The starting design is a nanobody against the POTRA domain of the cell division protein FtsQ from Nitrosospira multiformis, and it sits on the target mainly through CDR3.

Target: LPLKEVHIRSNSGSGELRHVTREQVSDVVHREVGGNFLTIDLEAARHTFEKLAWVRVASVRRIWPNGLDVVVEEH

Starting design: QVQLQESGGGLVQPGGSLRLSCSASGSDFSLYSMGWYRQALGKQRELVANIDTYGRTYYIDSVKGRFTISRDNAKNMVYLQMNSLKPEDTAVYFCNAVLRVPGNPPVSFHYWGQGTQVTVSS

The two are predicted to dock like this:
Amino acid sequence: LPLKEVHIRSNSGSGELRHVTREQVSDVVHREVGGNFLTIDLEAARHTFEKLAWVRVASVRRIWPNGLDVVVEEH
Amino acid sequence: QVQLQESGGGLVQPGGSLRLSCSASGSDFSLYSMGWYRQALGKQRELVANIDTYGRTYYIDSVKGRFTISRDNAKNMVYLQMNSLKPEDTAVYFCNAVLRVPGNPPVSFHYWGQGTQVTVSS
């Protein structure tokens, strides 16, 4: 079951990411986060987002039927 | 990135009307799908209405026929006309913008305003 969409939100309230760029996030998604919706390792995905320099915390959860919700907090 | 500011909330009697406005600043407003969500005390934020980049609209059943979403890309504005208001419409209303970046998978970025309170009470 392929992953069909990834939703990115900031926990800043407004959703604005002041330092993390849309390109950086999209690159992580396309290079590091993929595969089957049912079998994807959410913890590994979370850690991958947290490798971005300005990301302090990330959370990743499934959105049925085939998406991910990613919340990012910047330093 | 887009920044959103809501206005137009307030206190109104049942059966009354309000018009919410959302001003967007930043680039490329016409590329964003826009929407209104609401969050009543003690409840989760829920979608109310959405208008996509082509102007196609969606409404949840409880507001169909009473609420109208519209957008003005020249002014970077989104509106929610709320008629025949009921006490159950009482909530904080949030403007929402979504930019969808194509790819495999596509990535959607979500932005929110600070909210405006709508209270429907006699």

All structures and effects on binding are computed, not measured. Numbering is sequential along each chain, and every mutation is in the binder.

CDR3 pairs its backbone with the target's strand at Val6 and Ile8, while its side chains reach the neighbouring helix between Arg22 and His30. The binder's framework meets the target's loop from Ser14 to Leu17. Each step mutates the reference, the best design so far.

Step 1 combines P105Y and P106S in CDR3. Pro105 packs on target Leu3, Lys4 and Val29, and Pro106 on Lys4. Predicted affinity is compromised. Tyr105 trades Lys4 and Val29 for the target's Val33–Gly35 stretch, and Ser106 adds a backbone hydrogen bond to Lys4. Losing two prolines may loosen the loop.

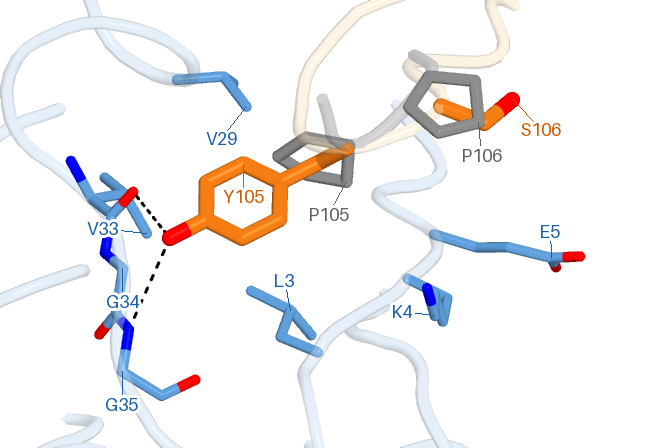
P105Y and P106S near target Leu3, Lys4 and Val33, with old side chains gray, new ones orange and target residues blue. Each close-up shows one of several predicted models, with close polar atoms joined by dashes; the discussion ignores those that don't recur across predictions.

Step 2 pairs S108I with F109Q. Ser108 hydrogen-bonds to target Glu5, and Phe109 packs on target Ile8, Arg22 and Val25. The modelled complex is far weaker than the reference. No reliable pose emerges, plausibly because a polar amide suits the ring's largely hydrophobic site poorly.

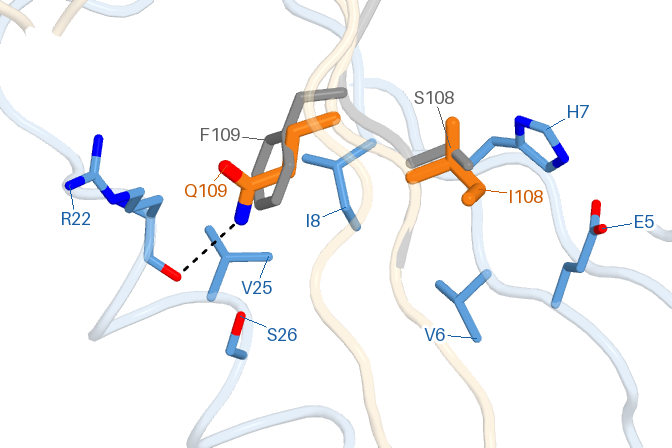
S108I and F109Q with target Glu5, Ile8, Arg22 and Val25.

Step 3 introduces L99W, where the CDR3 leucine rests on target Arg22. Predicted binding goes up, and this variant becomes the reference. Trp99 keeps that contact, probably offering arginine a broader, aromatic face. Binder Val101 gains target Ser26, and Val107 gains Ser26 and His30, although His110 leaves Arg9.

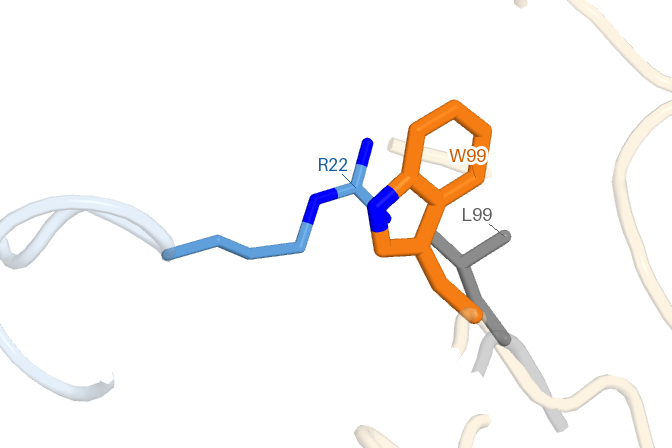
L99W beside target Arg22.

Step 4 combines P105L and Y111R. Pro105 lies on target Leu3, Lys4 and Val29, while Tyr111 packs on Gly15 and Glu16 and hydrogen-bonds to Arg22. Computed affinity is compromised. Leu105 touches more of the target and Arg111 forms a salt bridge with Glu16, but the Arg22 bond disappears, as do binder Gln3's bond to Glu16 and Arg100's salt bridge to Glu5. These losses may outweigh the gains.

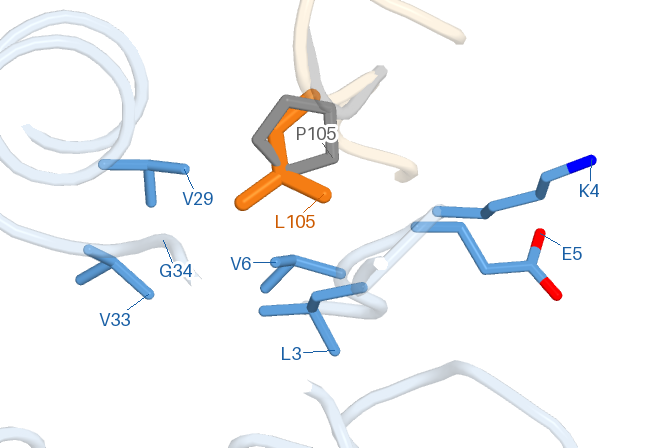
P105L among target Leu3, Val6, Val29 and Val33.

Step 5 makes P102R, at a CDR3 position that only grazes target His30. The variant is predicted to bind about as tightly as the reference and is not retained. Arginine remains equally peripheral, apparently finding no partner.

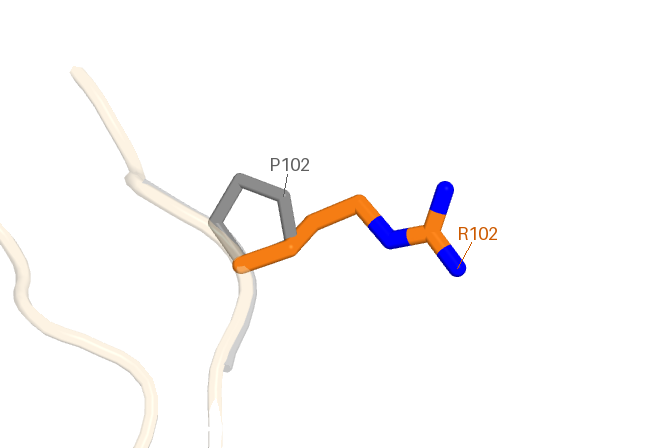
P102R, with no target residue close enough to be drawn.

Step 6 joins V101L to Y111R. Val101 touches target Ser26, and Tyr111 contacts Gly15, Glu16 and Arg22. Modelled binding drops sharply. The pose is too uncertain to interpret, though both variants carrying Arg111 fare poorly, suggesting that tyrosine fits better.

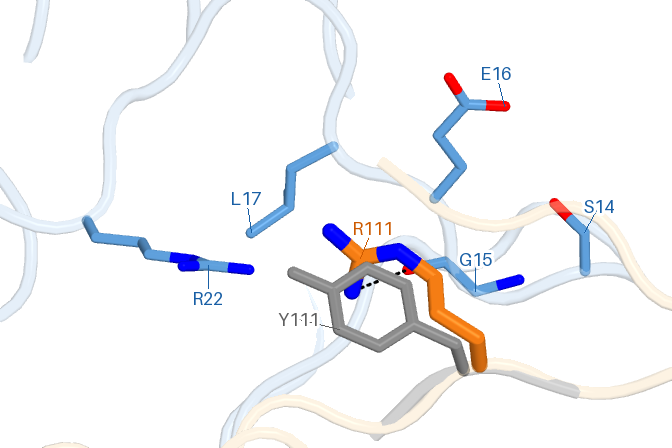
Y111R near target Gly15, Glu16 and Arg22.

Step 7 combines V107I and S108R. Val107 packs on target Ile8, Ser26, Val29 and His30, and Ser108 bonds to Glu5. Predicted affinity is essentially unaltered, so the reference stands. Ile107 keeps the same partners, and Arg108 takes over the Glu5 salt bridge from binder Arg100, perhaps an even exchange.

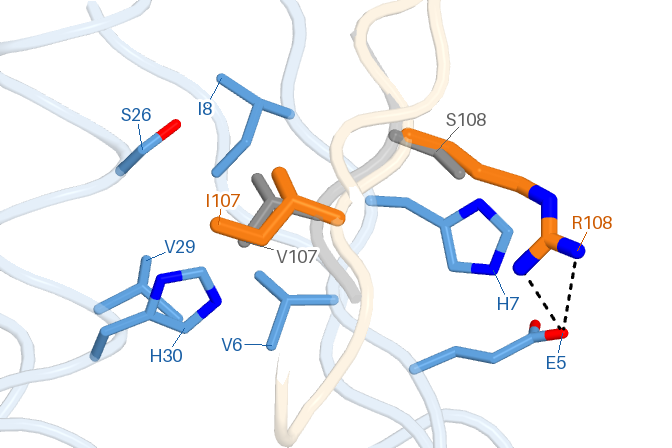
V107I and S108R with target Glu5, Ile8 and Val29.

Step 8 makes F109D alone, removing the ring from target Ile8, Arg22 and Val25. The complex is expected to be much weaker. No dependable pose remains. Despite nearby Arg22, a small, charged side chain probably cannot replace the hydrophobic packing.

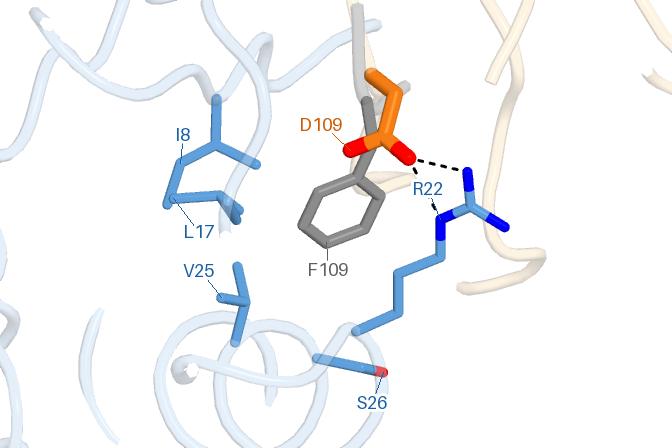
F109D facing target Ile8, Arg22 and Val25.

Step 9 pairs P102H, at the fringe by target His30, with F109L, over target Ile8 and Val25. Computed binding falls steeply. The binder has no convincing placement. Since position 102 tolerates arginine, leucine is the likelier cause, hinting that hydrophobicity alone is insufficient at 109.

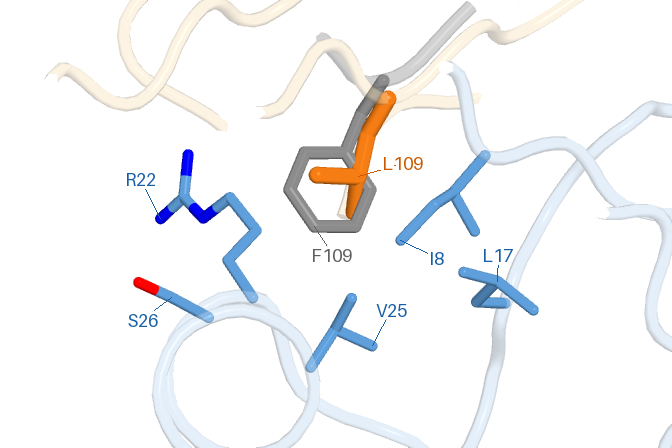
F109L facing target Ile8, Arg22 and Val25.

Step 10 combines G103S and P105Q. Gly103 brushes target His30, and Pro105 packs on Leu3, Lys4 and Val29. Predicted affinity is compromised. The pose shifts, Ser103 has no stable contact, and Gln105 only skims target Gly35. A new salt bridge from binder Asp28 to target Arg22 apparently fails to offset the lost packing.

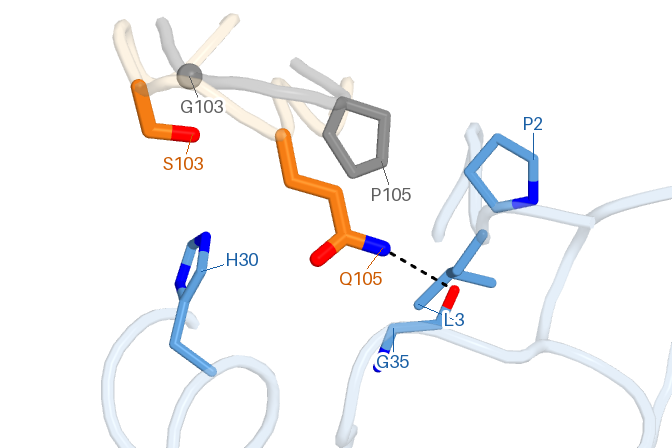
G103S and P105Q near target Leu3, His30 and Gly35, with the old binder laid onto the new pose.

Step 11 introduces V107L and F109M, whose original side chains share target Ile8 and reach the helix. The modelled complex binds far less tightly. The binder shifts, with Leu107 moving toward target Leu3 and Lys4, and Met109 leaving Arg22 and touching Val6. Side-chain shape may therefore help set the register along the strand.

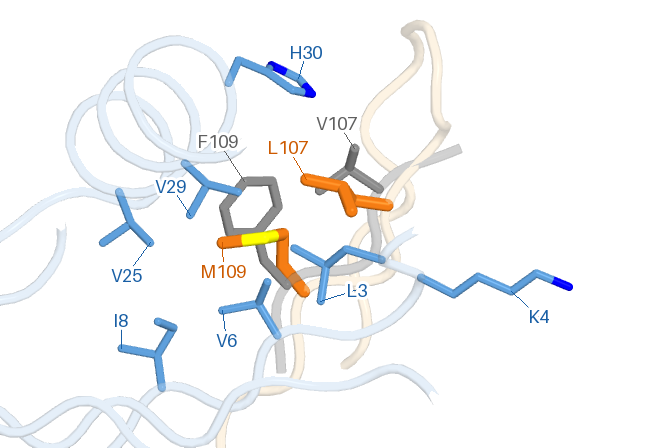
V107L and F109M with target Val6, Ile8 and Val29, the old binder laid onto the new pose.

Step 12 combines R100D and F109Q. Arg100 forms a salt bridge with target Glu5, and Phe109 covers Ile8, Arg22 and Val25. Predicted binding goes down heavily. No pose is trustworthy. Asp100 could repel Glu5, but losing the ring may be explanation enough.

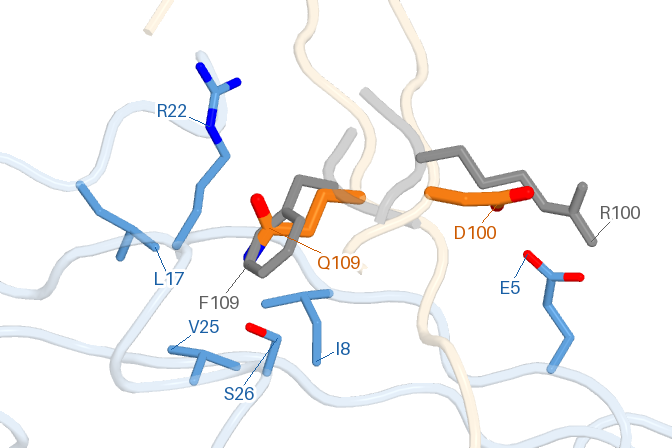
R100D and F109Q near target Glu5, Ile8 and Arg22, with the variant laid onto the earlier design's pose.

Step 13 pairs V107T with S108Q. Val107 spans target Ile8 and the helix, and Ser108 bonds to Glu5. Computed affinity is reduced. Thr107 retains only Ile8, Gln108 bonds to target His7 instead of Glu5, and Arg100 loses its salt bridge. Threonine's hydroxyl likely suits the nonpolar surface around target Val29 poorly.

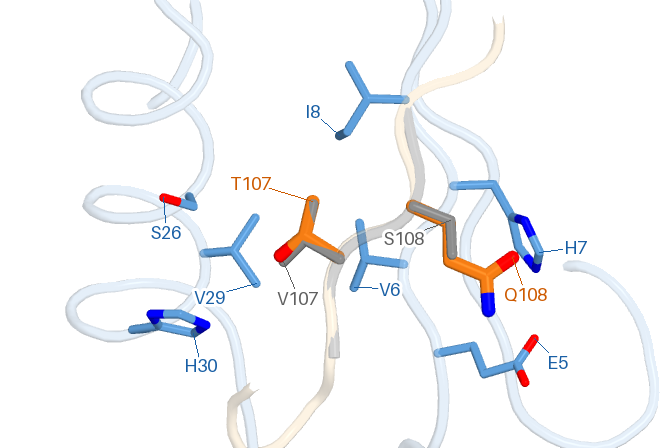
V107T and S108Q with target His7, Ile8 and Val29.

Step 14 combines T53S in CDR2, which has no consistent target contact, with S108L, at the serine bonded to target Glu5. The variant is predicted to bind more tightly and becomes the reference. Leu108 packs across Glu5 and His7 and preserves the backbone pairing, although Arg100's salt bridge is lost. Ser53 also stays clear of the target, so leucine's packing is the probable source of the gain.

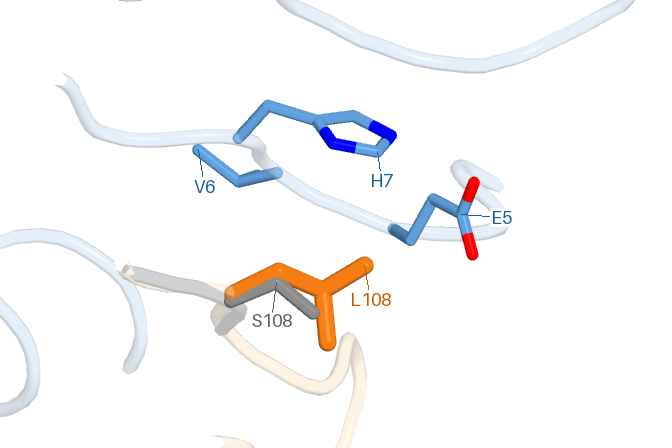
S108L over target Glu5, Val6 and His7.

Step 15 makes L108S and F109E, replacing the residues on target Glu5 and His7 and on Ile8, Arg22 and Val25. Modelled binding drops greatly. No credible pose is found. Serine is accommodated at 108 in the starting design, which implicates glutamate's charge at the hydrophobic site.

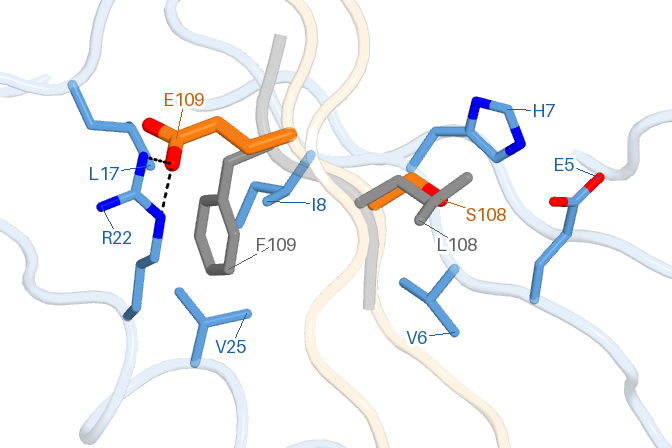
L108S and F109E with target Glu5, His7, Ile8 and Val25.

Step 16 combines P105L and L108E. Pro105 now contacts target Leu3, Glu5 and Val29, and Leu108 covers Glu5 and His7. Predicted affinity is severely compromised. Leu105 again broadens its contacts, but Glu108 sits close to the like-charged Glu5, and binder Val107 loses target Ser26 and His30. Repulsion is a likely contributor.

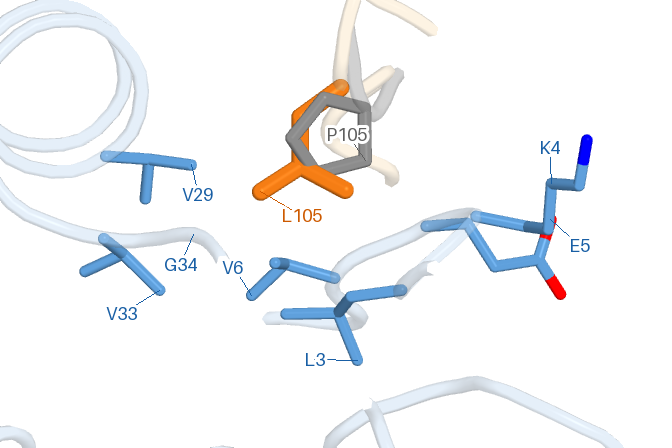
P105L near target Leu3, Glu5 and Val29.

Step 17 makes P105I alone, at the proline on target Leu3, Glu5 and Val29. The computed complex is about as tight as the reference, which is kept. Ile105 loses Val29 but retains the other two and the backbone bond to target His30, so proline itself appears dispensable.

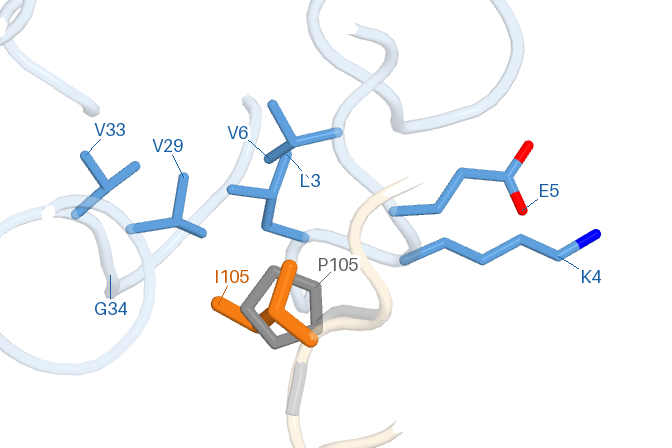
P105I near target Leu3, Glu5 and Val29.

Step 18 pairs V107Q with F109D, altering both side chains that link target Ile8 to the helix. Predicted binding goes far down. The pose is unresolved. F109D does this alone, so the glutamine's effect cannot be separated.

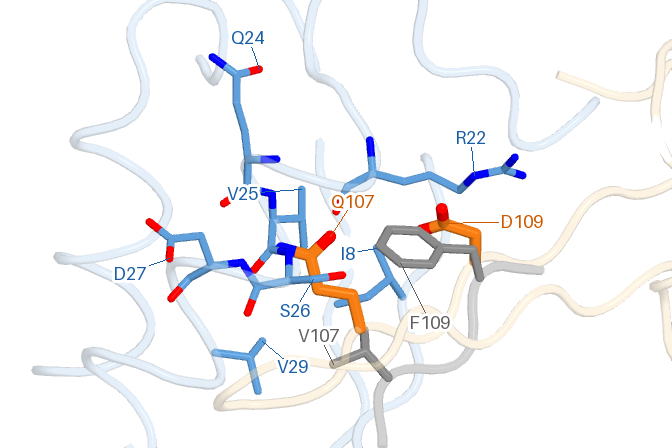
V107Q and F109D near target Ile8, Val25 and Val29, with the variant laid onto the earlier design's pose.

Step 19 combines P102E and P106T. Pro102 grazes target His30, while Pro106 packs on Glu5 and pairs its backbone with Val6. Predicted affinity is improved, and both mutations are kept. Glu102 stays peripheral, Thr106 adds a backbone hydrogen bond to target Lys4, and Pro105 gains Lys4 and Val6. Unlike proline, threonine has a backbone NH that can extend the strand pairing. Serine makes the same bond in step 1, where the accompanying Tyr105 may mask a benefit.

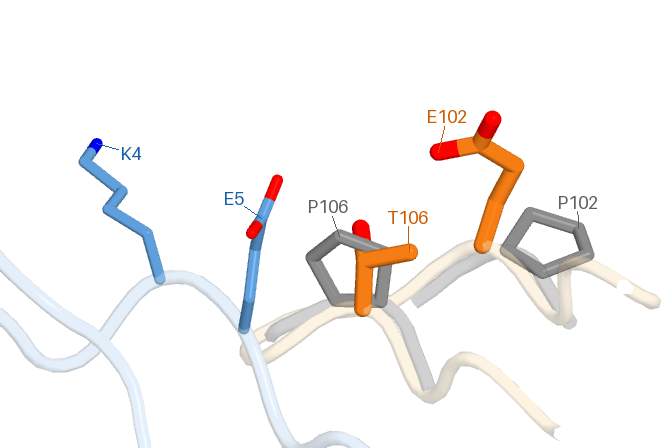
P102E and P106T, with target Lys4 and Glu5.

This variant is the best overall. It carries T53S, L99W, P102E, P106T and S108L and is predicted to bind far better than the start, with a confidently modelled interface.

Final design: QVQLQESGGGLVQPGGSLRLSCSASGSDFSLYSMGWYRQALGKQRELVANIDSYGRTYYIDSVKGRFTISRDNAKNMVYLQMNSLKPEDTAVYFCNAVWRVEGNPTVLFHYWGQGTQVTVSS

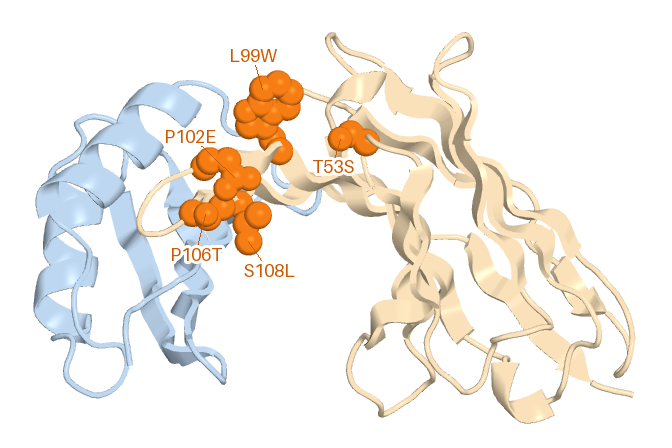
The whole final complex, with the target pale blue, the binder pale orange and side chains that differ from the start as orange spheres.

The predictions favor a CDR3 that pairs with the target's strand from Lys4 to Ile8 and packs against the adjacent helix. Binder position 109 prefers phenylalanine over target Ile8, Arg22 and Val25, as every variant replacing it fares far worse. Position 107 suits valine or isoleucine against Ile8 and Val29, position 99 tryptophan on Arg22, and position 108 leucine across Glu5 and His7. Threonine at 106 appears to complete the pairing, with proline or isoleucine at 105 and tyrosine retained at 111. Position 102 accepts either charge, and the Arg100 salt bridge is expendable. The models disfavor polar or charged residues at 109 and, less certainly because those mutations come in pairs, polar residues at 107, an acid at 108 beside target Glu5, and tyrosine, leucine or glutamine at 105.